Scientist: The starting design is a nanobody against a Deinococcus phospholipase.

Target: MNLKMILPAALLTLTLAACSSTQVPGADIQSGISAEDQALLQELEANQPEVAQSFREALKQSAEADGQIAIEPQNALMVSIALGSMSNYNSYYSRRGSYPQFNWGRDGCSAPGWVSTIFGDANSRFRNACNQHDFGYRNYRKFGMANEWNRLKIDSKFYSNMLSICSSNYAWYNPLRYACNKSAEAYHAAVRAAGWYHYY

Nanobody: QVQLVESGGGLVQSGDSLRLSCTASGRTFGVVSMGWYRQAPGKRRELVADIMRGGLTVYADSVKGRFTISRDNTKDTVYLQMNSLKPEDTAVYYCNAWDFREKEYYWGKGTQVTVSS

Predicted structure:
């Protein structure tokens, strides 16, 4: 049985809906956006619309400023590790001996003391997200790509990753999910407010 | 090095209001989180409220709706407005600051709040 026969009109409608909405308002900036930036934007739009709005605005400014910079293959790989999935980062980390061009240093997590009063050992819970965030900061600096636009991307991925850790560990009805999400907000707020000390 | 100085404590009646302030001085650039903990006699020190530089706040359940934390980043000062005070709010109130860059915590010497019946 051909899957296309079940939805010829619906698939055509989805295709036509995609075509009729091929020019989503503001979509013109997406033509120059990397696959990783697109994936991050989708992730934020699904879960954090206010952060997504800030990210869309920053993408627009970056496209206007950086649209003419050639993407070197090593830059593209570095970006895919920093802004890709945590499992993708973990896979490359396990093979880091084959990628000595990257800085694999890790400092772990830190948070305000009150986080432990609402959520316990949040540093351990978020370690994977923190490790990828450290990679992002260290390597964007190493590759000469450190700026506030890119820091926003790295910090936004960090936040999205922590929210994913929370949803993977706690059902929507579990009070610990709320505490986990609140803790993630604190880590994100910290790097937004003062992460530039470590980034530059 | 960050130094914290609290003020505004005192003796008040149940139902009264009081406003605490805490000013940070020294190398405060990295201070992202400032807030208040309290310790009543014979009890452990507990979180009351915290505010981060970007405006994110957290409150203990026992004070939600009665206490309000705010921050003036230009003065490196945090305020705790305490309304509808109860005898159970009697404690020494400690200012706390967390320096993100140095990964250090700083504490004030504390200010006594006493709420009589």
């Amino acid at each position: 049985m051909n899957l296309k026969m079940i939805l010829p009109a619906a698939l055509l409608t989805l295709t036509l809906a995609a075509c009729s909405s091929t020019q989503v308002p503001g979509a013109d900036i997406q033509s120059g956006i990397s696959a990783e930036d697109q994936a991050l934007l989708q992730e934020l739009e699904a879960n954090q619309p206010e952060v997504a709005q800030s990210f869309r605005e920053a993408l627009k400014q970056s496209a206007e400023a950086d649209g003419q910079i050639a993407i070197e293959p090593q830059n593209a790989l570095m970006v895919s590790i920093a802004l890709g999935s945590m499992s993708n980062y973990n896979s490359y980390y396990s093979r880091r001996g084959s990628y000595p061009q990257f800085n694999w240093g890790r400092d772990g997590c830190s948070a305000p003391g009150w986080v432990s009063t609402i959520f316990g050992d949040a540093n351990s819970r978020f370690r994977n997200a923190c490790n990828q965030h450290d990679f992002g900061y260290r390597n964007y600096r190493k590759f000469g790509m450190a700026n506030e636009w890119n820091r926003l991307k790295i910090d936004s991925k960090f936040y999205s990753n922590m929210l994913s850790i929370c949803s993977s560990n706690y059902a929507w009805y579990n009070p610990l999910r709320y505490a986990c999400n609140k803790s993630a907000e604190a880590y994100h707020a910290a790097v937004r407010a003062a992460g530039w000390y470590h980034y530059y | 090095q960050v130094q914290l100085v609290e003020s505004g404590g005192g003796l008040v009646q149940s139902g009264d209001s009081l406003r605490l302030s805490c000013t940070a001085s020294g190398r405060t650039f990295g201070v992202v989180s400032m807030g208040w903990y309290r310790q009543a006699p014979g009890k452990r020190r507990e979180l009351v409220a915290d505010i981060m530089r970007g405006g994110l706040t957290v409150y203990a359940d026992s004070v939600k709706g009665r206490f309000t934390i705010s921050r003036d980043n230009t003065k490196d000062t945090v305020y705790l407005q305490m309304n509808s005070l109860k005898p159970e709010d009697t404690a020494v109130y400690y200012c706390n600051a967390w320096d993100f860059r140095e990964k250090e915590y700083y504490w004030g010497k504390g200010t006594q709040v006493t709420v009589s019946s």

How does it sit?

Colleague: The structures and binding outcomes are all computational estimates, and none has been measured. Numbering is sequential along each chain, rather than an antibody scheme. CDR3 lies against the target's S110–P112 loop and the helical stretch from A190 to H198. CDR2 covers target A186, A189 and A190, and joins framework Y37 and L47 around target W114. CDR1 reaches target P112, A193 and Y197.

Scientist: Take D50H/G54R in CDR2. D50 hydrogen-bonds to and packs against target W114, while G54 has no stable contact. Is that an upgrade?

Colleague: No, it's a large predicted downgrade, with no reliable pose. Either the altered W114 partner or a bulky arginine replacing flexible glycine could be responsible.

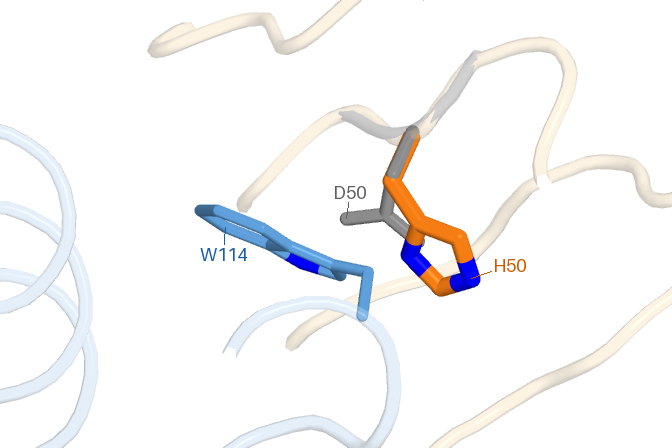
D50H overlaid on the earlier pose beside target W114, with the old side chain gray, the new one orange and target residues blue. In every panel, a dashed line is a polar contact in that particular model; the discussion ignores those that don't recur across predictions.

Scientist: In V32L/F100L/R101L, V32 of CDR1 touches target A193. In CDR3, F100 covers target A190, V191, A194, G195 and H198, and R101 meets Y197. Stronger binder, weaker, or no change?

Colleague: Much weaker, by prediction, and its placement is uncertain. Leucine may cover that small-residue surface less well than phenylalanine, but the mutations can't be separated.

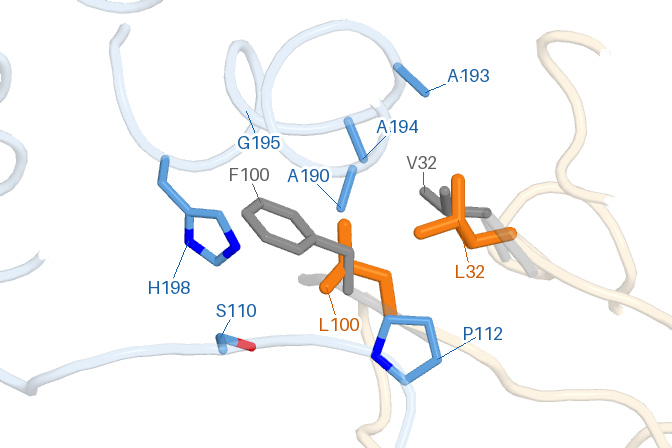
F100L and V32L with target A190, A193, A194 and H198.

Scientist: S33Q/D50T/L56Q changes CDR1's contact with target P112, and CDR2's with W114, E185 and A186. Would one anticipate poorer binding?

Colleague: Yes, far poorer binding is anticipated, with no convincing pose. Two polar glutamines may be unwelcome against largely nonpolar surfaces.

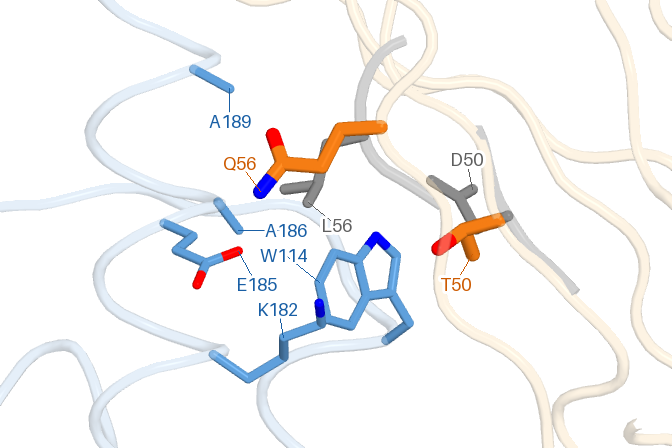
L56Q and D50T overlaid on the earlier pose near target W114, E185 and A186.

Scientist: Consider F29L/K103A/Y105F. F29 in CDR1 touches target Y197. In CDR3, K103 touches target S110, and Y105 lies against P112 and G113, hydrogen-bonding to A111's backbone. What happens to affinity?

Colleague: Predicted affinity falls sharply, and no pose is dependable. All three side chains shrink, so the cause is unresolved.

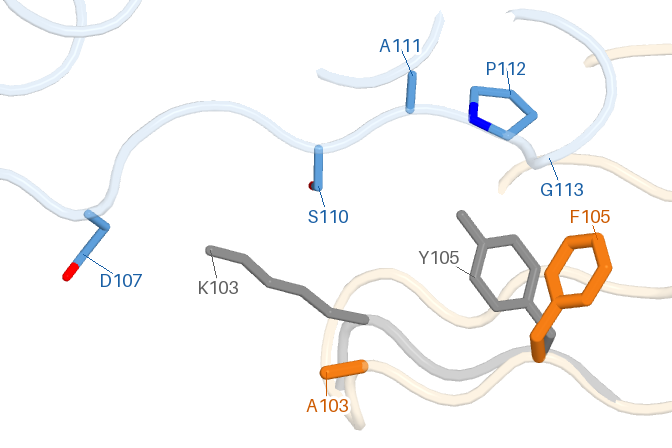
Y105F and K103A overlaid on the earlier pose along target S110–G113.

Scientist: Does binding get worse or better with Y105S alone, replacing that same tyrosine on the target loop?

Colleague: Better, the prediction says, so it becomes the incumbent. S105 makes no lasting contact, and binder W98 loses target A190. But binder S33 gains a hydrogen bond to target W114, Y37 packs against W114, and V58 reaches target K182. Removing the ring may let the nanobody settle differently; its hydrogen bond seems dispensable.

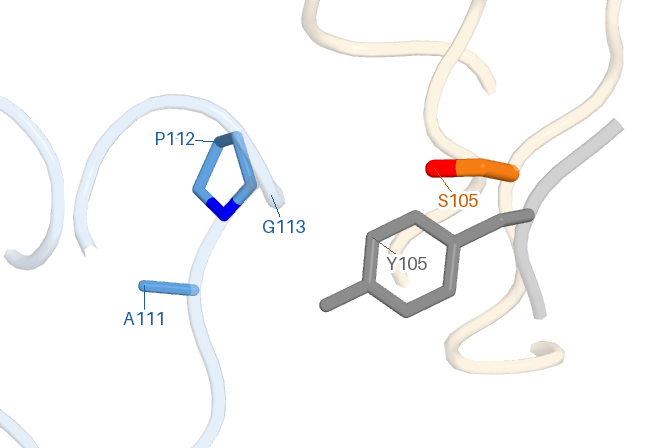
Y105S beside target A111, P112 and G113.

Scientist: On this incumbent, is D50H/G54R an upgrade? D50 still bonds to target W114, and G54 still lacks a regular partner.

Colleague: No, it's again a steep predicted downgrade without a trustworthy pose. S105 doesn't rescue the pair.

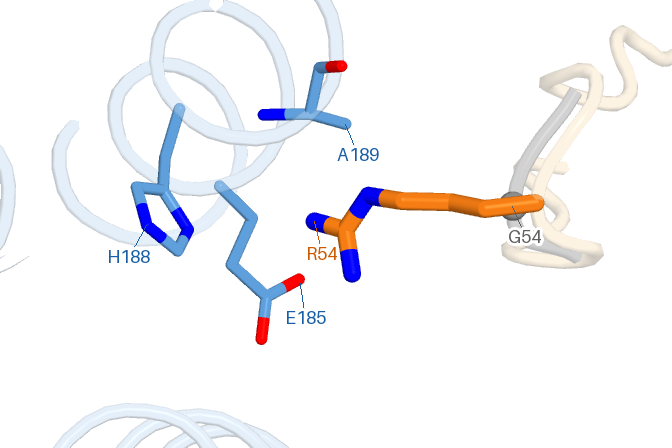
G54R overlaid on the earlier pose near target E185, H188 and A189.

Scientist: In F29W/D50H/K103Q, F29 only grazes target Y197, D50 bonds to W114, and K103 rests on S110. Stronger, weaker, or unchanged?

Colleague: A stronger predicted binder, and the new incumbent. W29's larger ring reaches target W196 and Y197, and Q103's amide side chain adds a hydrogen bond to S110. H50 packs against W114 without the old hydrogen bond, while binder Y37 loses W114 and V58 loses K182. No mutation earns sole credit, but histidine is tolerated here, making G54R the likelier earlier problem.

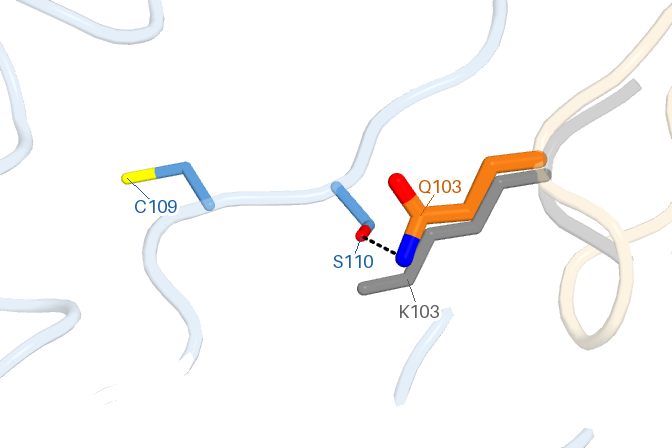
K103Q beside target C109 and S110.

Scientist: W98I/F100W/R101M is all CDR3. W98 spans target S110–P112, F100 covers the helical patch around A194, and R101 meets Y197. Should one anticipate weaker binding?

Colleague: Yes, much weaker binding is anticipated, and the pose is unresolved. Isoleucine may be too small for the loop, or tryptophan too large for the helical patch.

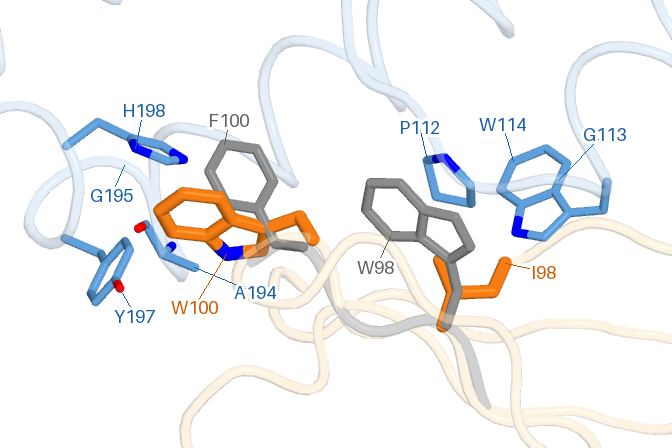
F100W and W98I overlaid on the earlier pose near target P112, A194 and H198.

Scientist: What does W29F/V32I/L56F do to affinity? W29 contacts target W196 and Y197, V32 contacts A190 and A193, and L56 contacts E185 and A186.

Colleague: It lowers predicted affinity greatly, leaving no credible pose. Shrinking W29 may surrender W196, while the other two add bulk where room may be limited.

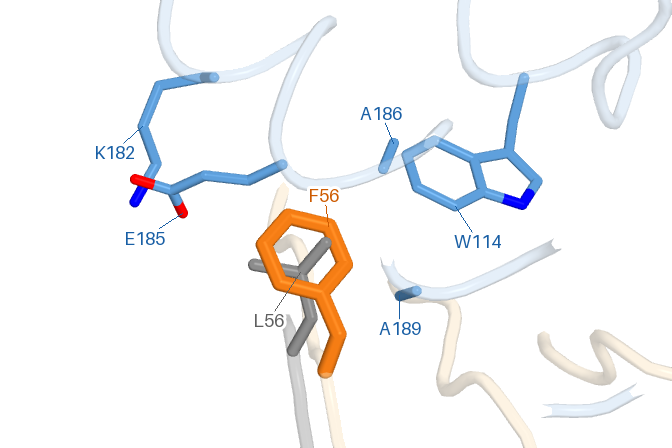
L56F near target W114, E185 and A186.

Scientist: E102D/S105D changes two CDR3 residues without consistent target contacts. Worse or better?

Colleague: Better, according to the model, and it takes over as incumbent. D102 stays unengaged, D105 just brushes target G113, and binder V58 regains target K182. These contacts hardly explain the gain; CDR3's shape or charge might.

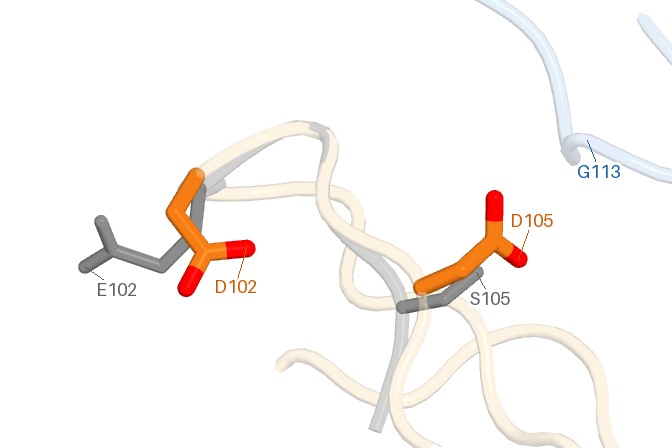
S105D and E102D with target G113.

Scientist: Is S33M/M52W an upgrade? S33 touches target P112 and hydrogen-bonds to W114. M52, in CDR2, contacts both, plus A186, A189 and A190.

Colleague: No, it's a major computed downgrade, with no secure placement. Methionine cannot replace serine's hydroxyl, and both mutations may crowd the centre.

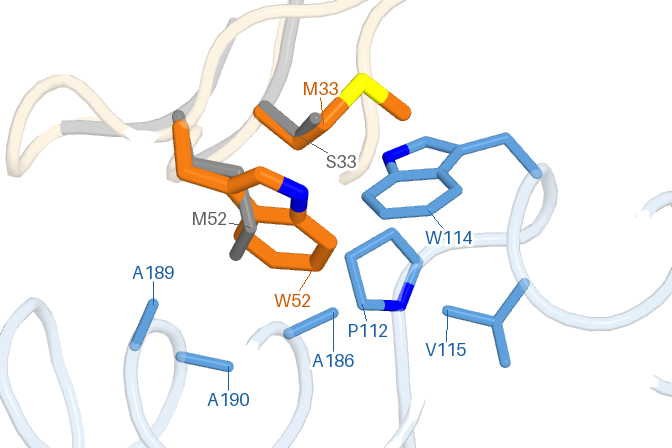
M52W and S33M overlaid on the earlier pose near target P112, W114 and A186.

Scientist: M52W/R53I changes that central methionine and its neighbour, which touches target A193. Stronger, weaker, or no change?

Colleague: Far weaker in the prediction. W52 hydrogen-bonds to target A186's backbone but loses A189, which I53 picks up alongside A193. Binder L47 reaches target I118, and H50 bonds to W114. However, binder V32 loses A193, S33 loses P112, and L56 loses W114. The rigid ring may displace neighbours that flexible methionine accommodates, though R53I could contribute.

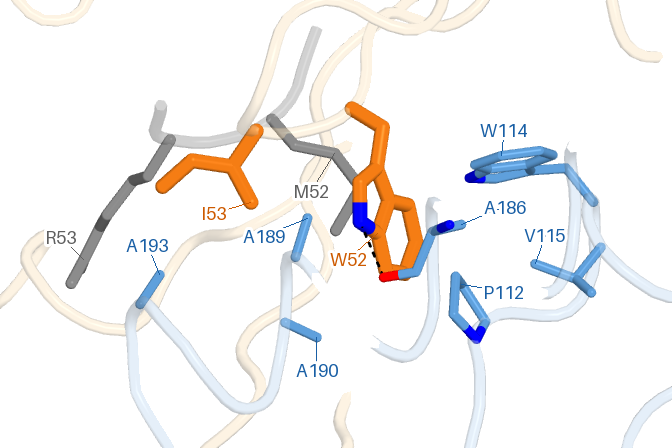
M52W and R53I with target P112, W114, A186, A189 and A193.

Scientist: In V58Y/W98V, V58 of CDR2 contacts target W114 and K182, while W98 covers S110–P112 and hydrogen-bonds to A111's backbone. Would one anticipate a loss?

Colleague: Yes, a large loss of binding is anticipated, with no clear pose. Valine lacks tryptophan's broad face and ring NH, a plausible cause, though tyrosine could also crowd W114.

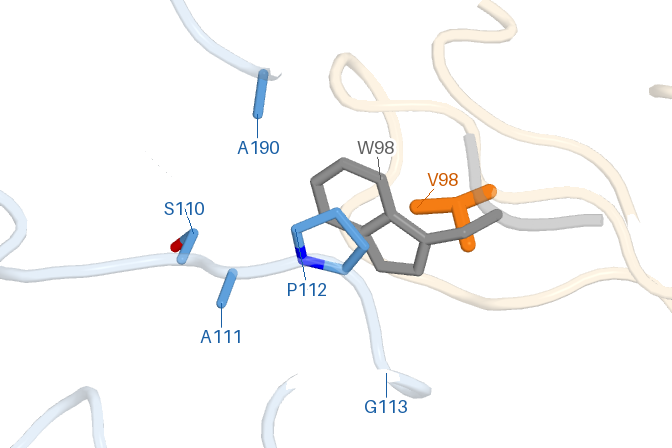
W98V beside target S110, A111 and P112.

Scientist: What does S33E alone do to affinity, replacing the serine against target P112 and W114?

Colleague: Predicted affinity drops steeply, and the pose becomes unreliable. The spot probably needs something small, consistent with the glutamine and methionine variants. Burying a charge may add to the cost.

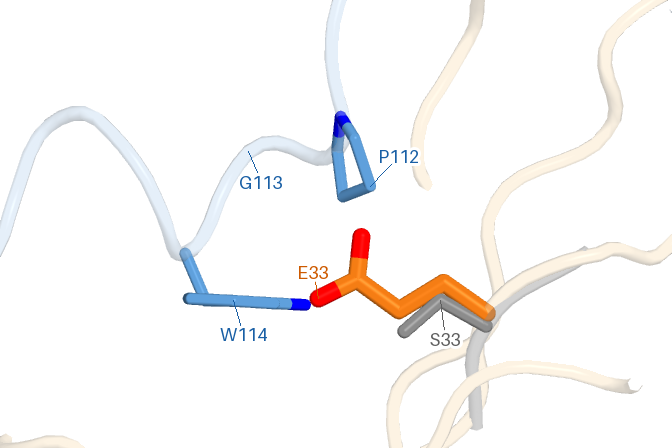
S33E overlaid on the earlier pose beside target P112, G113 and W114.

Scientist: And L56F alone, where leucine now contacts target W114 and E185: worse or better?

Colleague: Much worse, the model suggests, with no firm pose. Both residues are hydrophobic, so shape probably matters. This mutation could account for the W29F/V32I/L56F result by itself.

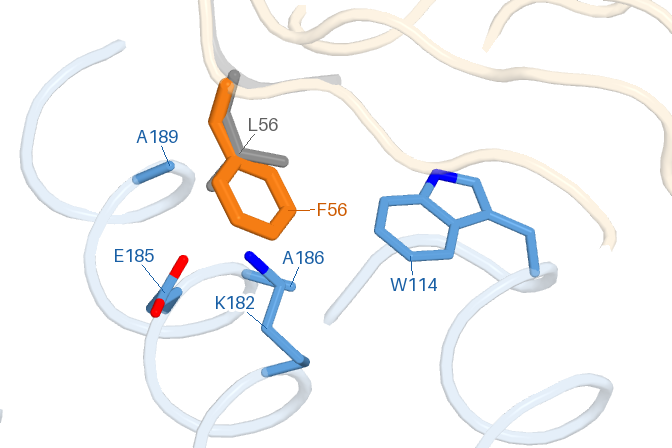
L56F with target W114, K182 and E185.

Scientist: H50R/W98E/R101N replaces the residues against target W114, S110–P112 and Y197, respectively. An upgrade?

Colleague: No, it's a severe predicted downgrade, lacking a believable pose. Swapping two packing rings for charged side chains probably contributes, though none of the mutations is isolated.

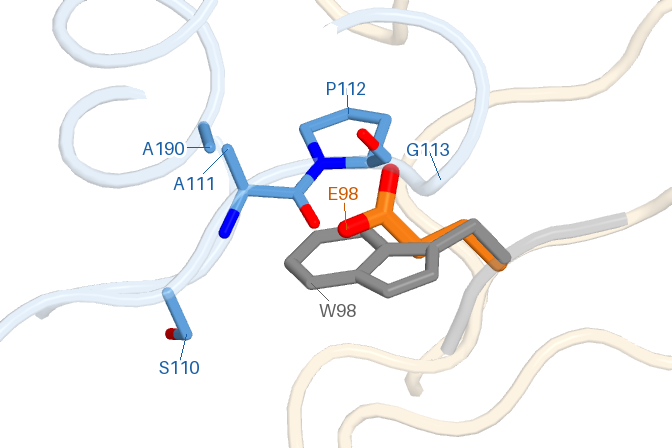
W98E overlaid on the earlier pose beside target S110, A111 and P112.

Scientist: Which design comes out best?

Colleague: The incumbent, carrying F29W/D50H/E102D/K103Q/Y105D. It is predicted to bind far better than the start, with a confidently modelled interface that includes a hydrogen bond from binder T57's backbone to target K182.

Final sequence: QVQLVESGGGLVQSGDSLRLSCTASGRTWGVVSMGWYRQAPGKRRELVAHIMRGGLTVYADSVKGRFTISRDNTKDTVYLQMNSLKPEDTAVYYCNAWDFRDQEDYWGKGTQVTVSS

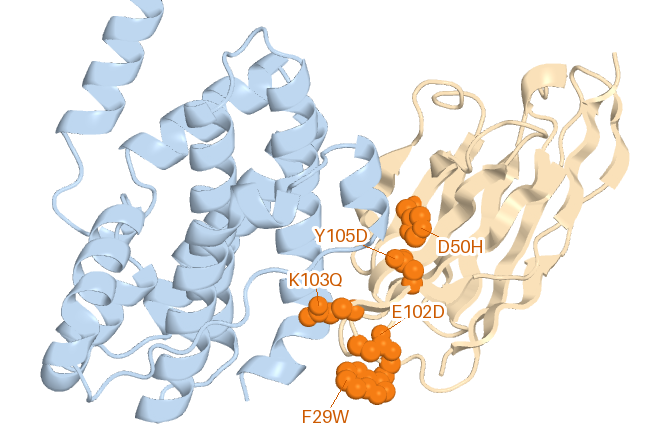
The final complex, with the target pale blue, the binder pale orange and side chains that differ from the start as orange spheres.

Scientist: So what does this target want?

Colleague: The predictions favor close, mostly nonpolar packing. Target W114 is surrounded by binder Y37, L47, H50, L56 and V58, with small S33 supplying a hydrogen bond. Flexible M52 bridges target P112, W114 and the helical alanines. Aromatic W98 covers the target loop, and F100 the patch around A194. At the edges, large W29 meets target W196 and Y197, polar Q103 bonds to S110, and position 105 does better with serine or aspartate than tyrosine.

The clearest things to avoid are glutamate at binder position 33 and phenylalanine at 56. Replacing M52, G54, W98 or F100 also looks unfavorable, though that evidence comes only from combined mutations.